Mutational analysis of a minibinder against a DUF2442 domain-containing protein

This site, on a DUF2442 domain-containing protein from Pseudomonadota, posed a problem of mixed chemistry. Phenylalanines, which favor burial, shared the surface with aspartates and loop backbone, which need polar partners if they are to give up their water. A 79-residue helical minibinder had to accommodate both. All structures were modelled, and all binding effects were predicted from those models rather than measured.

Target sequence: MHKHNIRQAKYHDGYKIFLGFDDGLKGIVDLKNFIFNNSFSAFKRLQDKNQFKNFILENHTLAWGNDLDLAPEFLYDLLKKTIKN

Starting binder sequence: SLEEEVRRAFEALSPEQQEEVKRVHAAELQALAAGAKSVEEEIAIMRRYGSMIGAGASSEPSPEALRFLASIIERVANQ

Backbone model:
């Protein structure tokens, strides 16, 4: 595994966020499927778009307070799959 | 270090095996978290064992998180 740090994040619309990683990979990730189809109760509040868009960058990744965040490697892989090479 | 050993073992896997490890890790973490009695306990479990997905993934994985991931890597590699 390689560490990937998010340098910038900007809300796009819906459940989409623009991400820029420290290695230059950048683009828009869509988190809707994760937020609605995962089994973790902690992420249910993010189904509310006002909660979802109220993120910060903390420890080089997306965070929503109360120790709720996403692994930067998860976000990196999601972005890579979205770009399809 | 244990982290370096786990990283190298993961990187030695094929891309298909790496994807399987990620899928299995996510599924097993969800199973562990399903026993949580509160959102706070759920987050604590995800932070303790999460290195790829879930709340609380950190820059310094715990030994427990590393052993959890290493066991999955070994199982996938032996398939």
């Amino acid at each position: 595994m390689h560490k990937h740090n998010i340098r910038q994040a900007k809300y796009h619309d819906g459940y989409k966020i623009f991400l820029g990683f420290d290695d230059g990979l950048k683009g828009i990730v869509d988190l809707k499927n994760f937020i609605f189809n995962n089994s973790f109760s902690a992420f249910k509040r993010l189904q509310d778009k006002n909660q979802f868009k109220n993120f910060i960058l903390e420890n080089h990744t997306l965070a929503w307070g109360n120790d709720l965040d996403l692994a930067p490697e998860f976000l990196y892989d999601l972005l890579k799959k979205t770009i399809k090479n | 270090s244990l982290e370096e050993e786990v990283r190298r073992a993961f990187e030695a896997l094929s891309p298909e095996q790496q994807e399987e490890v990620k899928r299995v890790h996510a599924a097993e973490l969800q199973a562990l978290a399903a026993g949580a009695k509160s959102v706070e306990e759920e987050i604590a479990i995800m932070r303790r064992y999460g290195s790829m997905i879930g709340a609380g993934a950190s820059s310094e994985p715990s030994p427990e998180a590393l052993r959890f991931l290493a066991s999955i890597i070994e199982r996938v590699a032996n398939q």

Each round mutated the incumbent, the best design to that point, and was judged against it. Residues belong to the binder unless assigned to the target.

Round 1. With glutamine in place of Arg7, aspartate in place of Lys22 and isoleucine in place of Arg47, predicted affinity came out behind the incumbent's. Arg7 had rested against the target's Met1, while Lys22 and Arg47 had formed salt bridges with its Asp77 and Asp69, respectively. The variant could not be placed reliably. Removing positive charge opposite these aspartates was a plausible cause, though no mutation was isolated.

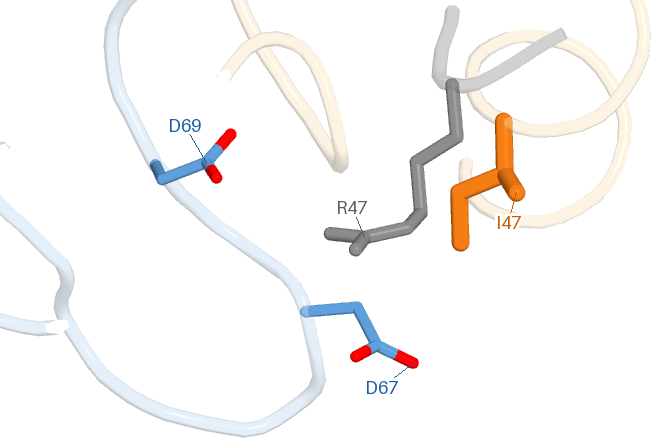
Isoleucine in place of Arg47, with the old side chain in gray, the new one in orange and the target's Asp67 and Asp69 in blue. Dashes in these pictures mark polar contacts in a single prediction; the text counts only contacts that most of the models share.

Round 2. Phenylalanine in place of Glu19, with histidine in place of Gln30, was predicted to preserve affinity. Phe19 found no consistent partner, giving up both a salt bridge to the target's Lys81 and an unfavorable approach to its Asp77. His30 still lay against the target's Ser39 and Phe40 and added a hydrogen bond to that serine's backbone, while Arg47 lost one to the target's Asp67 backbone. Gains and losses may have cancelled, and the incumbent stayed.

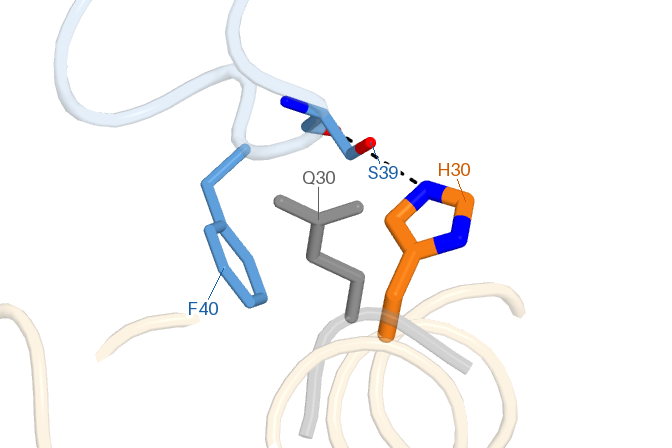
Histidine in place of Gln30, beside the target's Ser39 and Phe40.

Round 3. The modelled effect of leucine in place of Ile53 and phenylalanine in place of Ser59 was to reduce binding. In the loop after helix 3, Ile53 had contacted the target's Phe74, and Ser59 had grazed its Lys3. No dependable pose emerged, so altered branching at one position could not be separated from added bulk at the other.

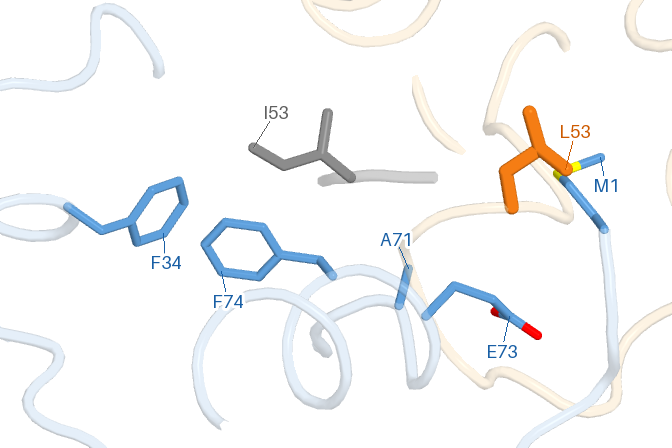
Leucine in place of Ile53, laid onto the earlier pose near the target's Phe34, Ala71 and Phe74.

Round 4. Aspartate in place of Glu42 severely hurt computed binding. From helix 3, the glutamate had lain against the target's Phe40 and Ser41 and hydrogen-bonded to the backbone of its Ser41 and Ala42. The variant's placement was uncertain. Because aspartate keeps the charge but is one methylene shorter, reach to that backbone appeared to be what mattered.

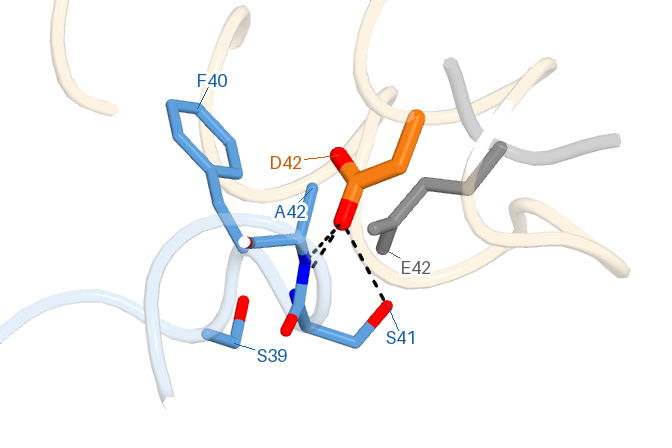
Aspartate in place of Glu42, beside the target's Phe40, Ser41 and Ala42.

Round 5. The mutant with lysine in place of Gln30 was expected to bind about as well as the incumbent. Lysine kept the contact with the target's Phe40, presumably through its methylenes, but lost that with its Ser39. This helix 2 position evidently tolerated a positive charge. The mutation was not retained.

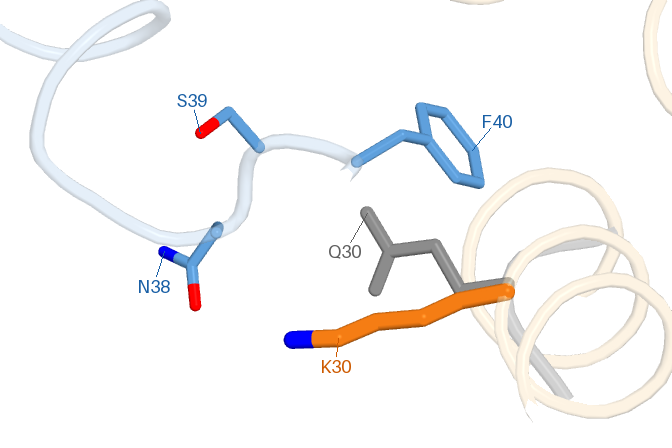
Lysine in place of Gln30, near the target's Asn38, Ser39 and Phe40.

Round 6. When glutamate was put in place of Gln30 and phenylalanine in place of Gly54, predicted affinity rose. Glu30 kept the glutamine's contacts and added a hydrogen bond to the target's Ser39. Where glycine had only skimmed the surface, Phe54 settled against the target's Phe40, Phe43 and Leu70, although Ala55 and Gly56 each lost a hydrogen bond to its Asp69. Filling this hydrophobic patch probably contributed, but neither mutation was tested alone. Both were carried forward.

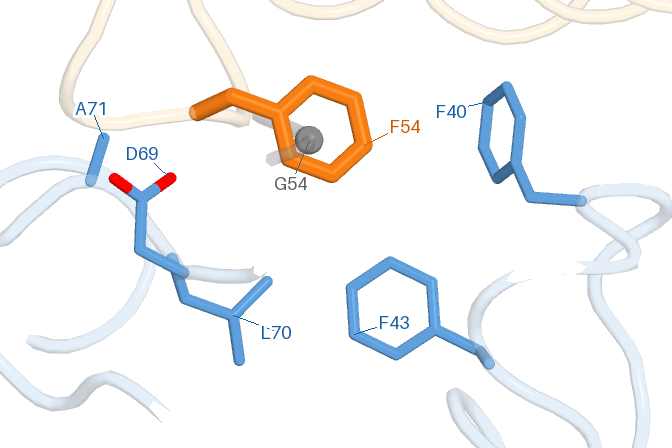
Phenylalanine in place of Gly54, among the target's Phe40, Phe43 and Leu70.

Round 7. For phenylalanine in place of Ala26, modelled affinity came out ahead. The alanine, in helix 2, had made no steady contact, whereas the ring reached the target's Phe34, Asn38 and Phe40. Glu30 also gained a hydrogen bond to the target's Ser39 backbone. Covering more of the aromatic surface was the likely benefit, and this variant became the incumbent.

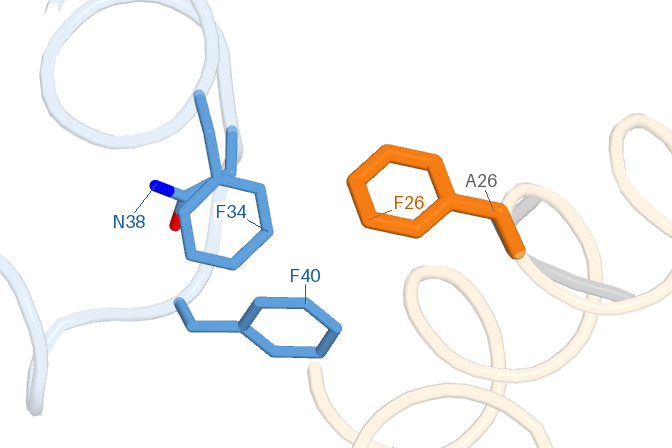
Phenylalanine in place of Ala26, with the target's Phe34, Asn38 and Phe40.

Round 8. Tryptophan in place of Phe54 was predicted to reduce affinity greatly. The indole contacted the target's Phe74 instead of its Phe40, Phe43 and Leu70, and Met46 lost touch with its Ala42. New contacts from Arg7 and Met52 to the target's Met1 did not compensate. The patch seemed to fit a single ring better than a fused pair, and Phe54 was kept.

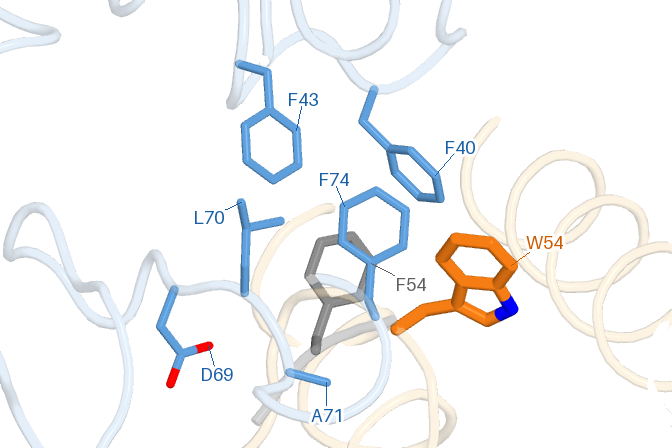
Tryptophan in place of Phe54, near the target's Phe40, Phe43, Leu70 and Phe74.

Round 9. Together, proline in place of Glu11, glutamine in place of Leu29 and valine in place of Ile43 sharply weakened predicted binding. Glu11 had been peripheral, but Leu29 had covered the target's Phe40, and Ile43 its Ala42 and Asp67. The model gave no trustworthy arrangement. Proline could have disrupted helix 1, while the other mutations made one contact residue polar and shortened another.

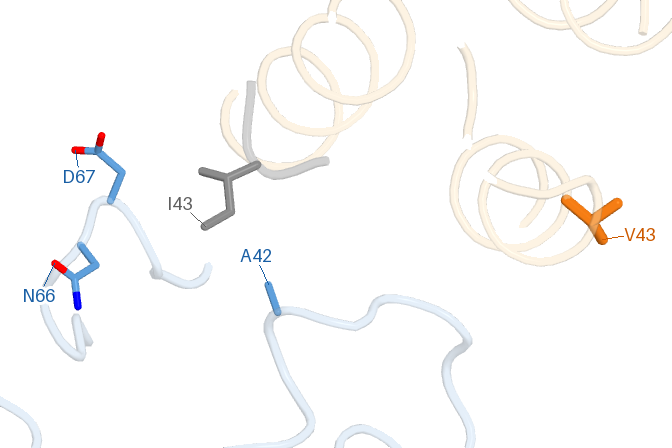
Valine in place of Ile43, laid onto the earlier pose beside the target's Ala42, Asn66 and Asp67.

Round 10. Glutamine in place of Ala55 helped binding in the calculations. Like the alanine in the incumbent, it hydrogen-bonded through its backbone to the target's Asp69. It also reached the target's Thr61 and Pro72 and hydrogen-bonded to its Asn59 backbone. A longer, polar side chain apparently suited this edge of the site in the existing loop, and it was adopted.

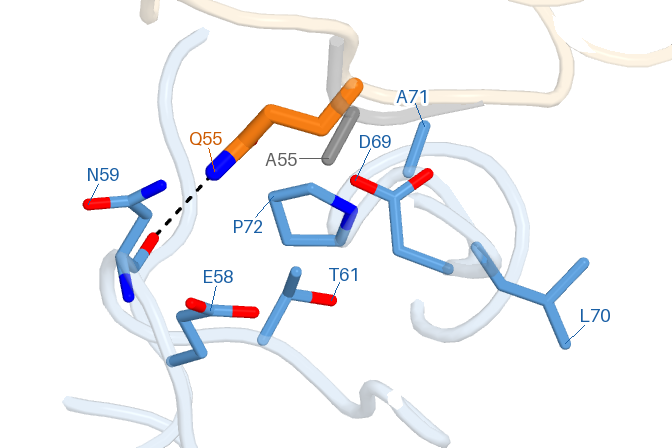
Glutamine in place of Ala55, with the target's Asn59, Thr61, Asp69 and Pro72.

Round 11. The mutant with alanine in place of Arg47 and aspartate in place of Gly56 was expected to bind far less tightly. Arg47 had formed salt bridges with the target's Asp67 and Asp69, and Gly56 had brushed the latter. Although the variant's pose was unresolved, both mutations made the binder more negative beside these carboxylates, suggesting an electrostatic penalty.

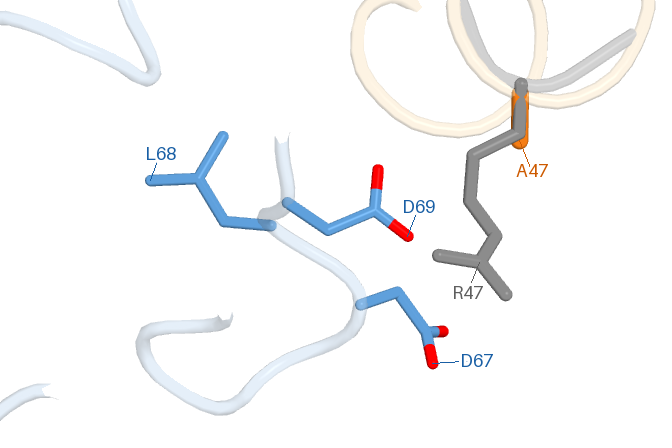
Alanine in place of Arg47, laid onto the earlier pose beside the target's Asp67, Leu68 and Asp69.

Round 12. With proline in place of Met52, predicted affinity fell steeply. The methionine had made only glancing contacts, whereas proline lay against the target's Met1. Phe54 gained contacts with the target's Phe34, Ala71 and Phe74, but Phe26 left its Asn38 and Met46 its Ala42. This exchange did not readily explain the decline; proline may have constrained the loop unfavorably.

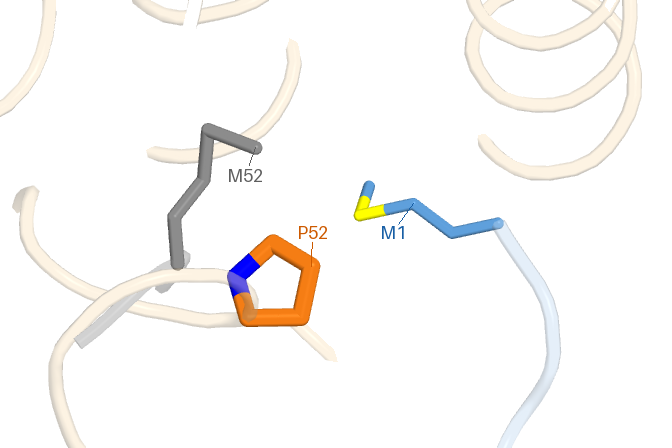
Proline in place of Met52 near the target's Met1, with the old binder laid onto the new pose.

Round 13. With aspartate in place of Glu30, alanine in place of Arg47 and methionine in place of Gln55, computed affinity came out far behind. The original residues had hydrogen-bonded to the target's Ser39, Asp67 and Asn59, respectively. No reliable complex was obtained, and any of the mutations could have contributed, but this was another setback involving removal of Arg47.

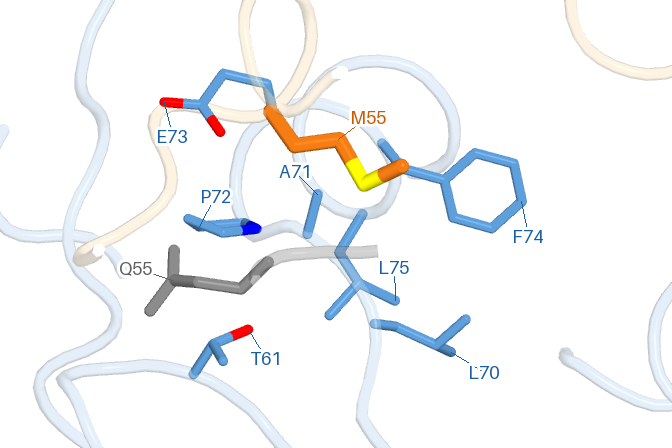
Methionine in place of Gln55, laid onto the earlier pose near the target's Thr61, Ala71 and Pro72.

Round 14. Valine in place of Gln55 was predicted to lower affinity substantially. It kept the backbone hydrogen bond to the target's Asp69 and lay against that residue and Ala71, but lost glutamine's reach to the target's Asn59, Thr61 and Pro72. Phe26 and Ile53 also lost contacts with the target's Asn38 and Phe34, respectively. With the surrounding sequence unchanged, the short, branched side chain appeared a poor substitute, and Gln55 stayed.

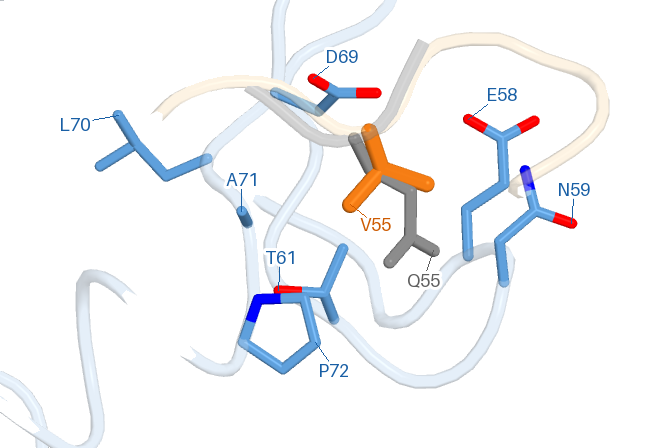
Valine in place of Gln55, with the target's Asn59, Thr61, Asp69, Ala71 and Pro72.

Round 15. The effect of phenylalanine in place of Glu30 and leucine in place of Ala33 was a large drop in modelled binding. Both original residues had touched the target's Phe40, and Glu30 had hydrogen-bonded to its Ser39. The variant had no convincing pose. Two enlarged side chains a helical turn apart may have crowded an already covered surface.

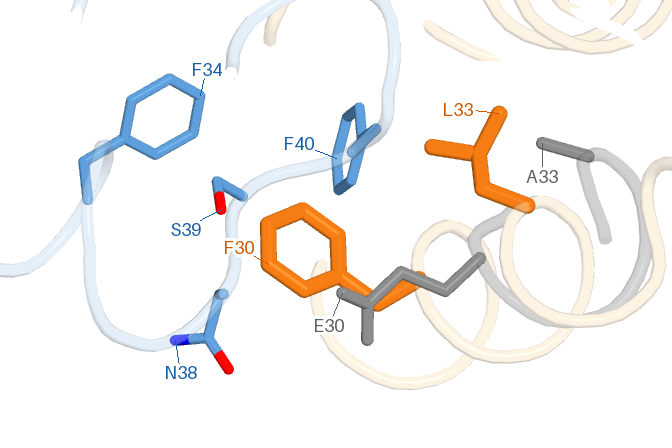
Phenylalanine in place of Glu30 and leucine in place of Ala33, near the target's Ser39 and Phe40.

Round 16. Aspartate in place of Glu30, threonine in place of Ser51 and serine in place of Gly56 together hurt predicted binding badly. Asp30 still hydrogen-bonded to the target's Ser39 but traded its Phe40 for Asn38. Thr51 remained marginal, and Ser56 added hydrogen bonds to the target's Asp69. Elsewhere, Phe10 and Ile43 parted from the target's Met1 and Ala42, respectively. Lost nonpolar contact may have outweighed the polar gains, though the cause remained unclear.

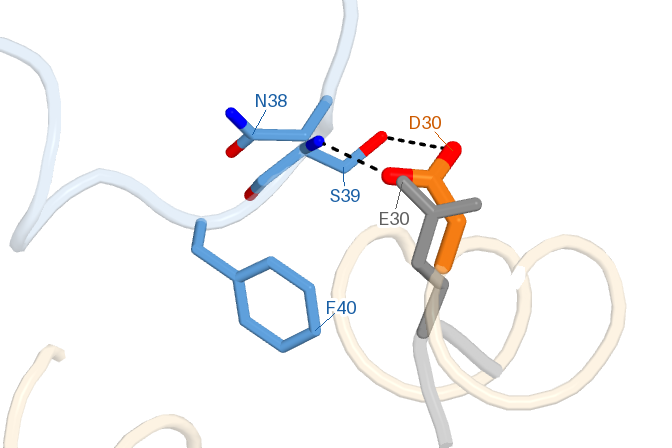
Aspartate in place of Glu30, beside the target's Asn38, Ser39 and Phe40.

Round 17. The mutant with leucine in place of Glu42 and phenylalanine in place of Met46 was expected to bind much more weakly. Leucine could not supply the glutamate's hydrogen bonds to the target backbone, and a rigid ring might not fit where methionine had nestled among the target's Phe40, Ala42 and Phe43. The pose was indeterminate, but round 4 had already shown position 42 to be sensitive.

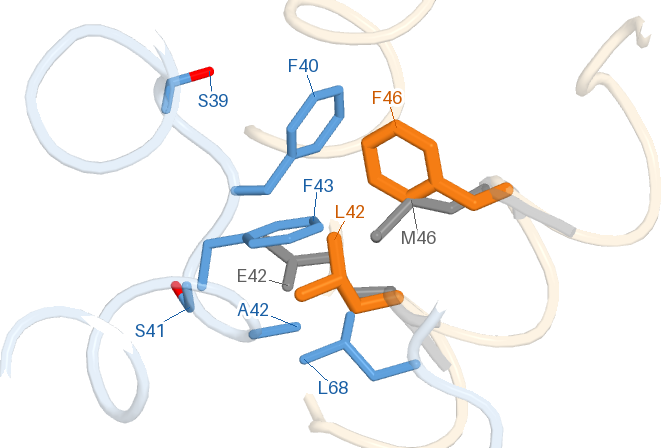
Leucine in place of Glu42 and phenylalanine in place of Met46, laid onto the earlier pose near the target's Phe40, Ser41, Ala42 and Phe43.

Round 18. With arginine in place of Glu11, valine in place of Gln55 and glycine in place of Ala57, predicted affinity rose. Arg11, unlike the glutamate, engaged the target's Met1 and His2 and hydrogen-bonded to the Met1 backbone. Arg7 gained a backbone hydrogen bond to the same methionine and a contact with the target's Lys3. Val55 gave up glutamine's interactions, and both it and Gly57 only skimmed the target. Since valine alone had been strongly unfavorable, the gain probably came from engaging the target's N-terminus, from a more flexible loop, or both. All three mutations were retained.

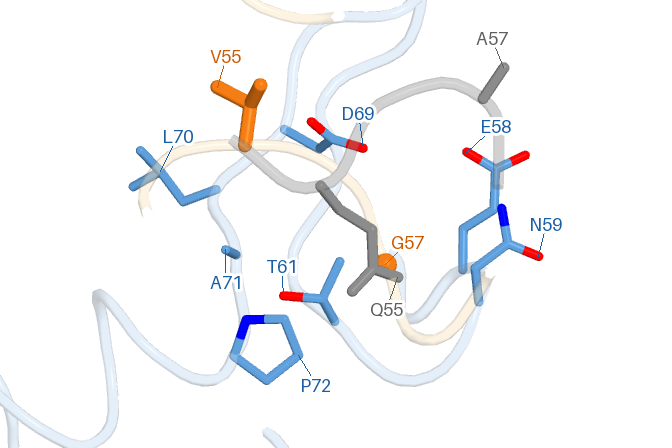
Valine in place of Gln55 and glycine in place of Ala57, near the target's Asn59, Thr61, Asp69 and Pro72.

The round 18 variant was the best overall, with a confidently modelled interface and predicted binding far better than that of the starting design. It differed from the start at Arg11, Phe26, Glu30, Phe54, Val55 and Gly57.

Final binder sequence: SLEEEVRRAFRALSPEQQEEVKRVHFAELEALAAGAKSVEEEIAIMRRYGSMIFVGGSSEPSPEALRFLASIIERVANQ

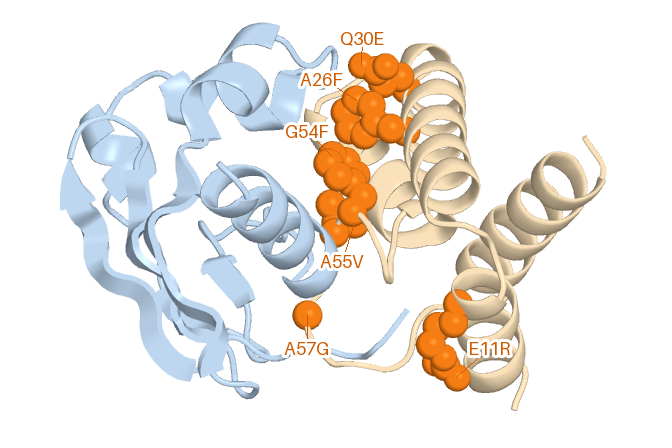
The final complex, with the target in pale blue, the binder in pale orange and side chains that differ from the start as orange spheres.

The predictions favored a fitted hydrophobic cover over the target's Phe34, Phe40, Phe43, Leu70 and Phe74, supplied by phenylalanines at binder positions 26 and 54 with support from Leu29, Ala33 and Met46. Around it, they favored a full-length glutamate at 42 for the target's Ser41 and Ala42 backbone, and a long, polar side chain at 30. The best design also paired Arg47 and Lys22 with the target's Asp69 and Asp77, and set Arg7 and Arg11 against its N-terminus. Position 55 depended on context, with glutamine preferred to alanine or valine as a single change.

The clearest things to avoid were aspartate at 42, tryptophan at 54 and proline at 52. Combined mutations also argued, less directly, against removing Arg47, adding negative charge near the target's aspartates, or enlarging positions 30 and 33 together.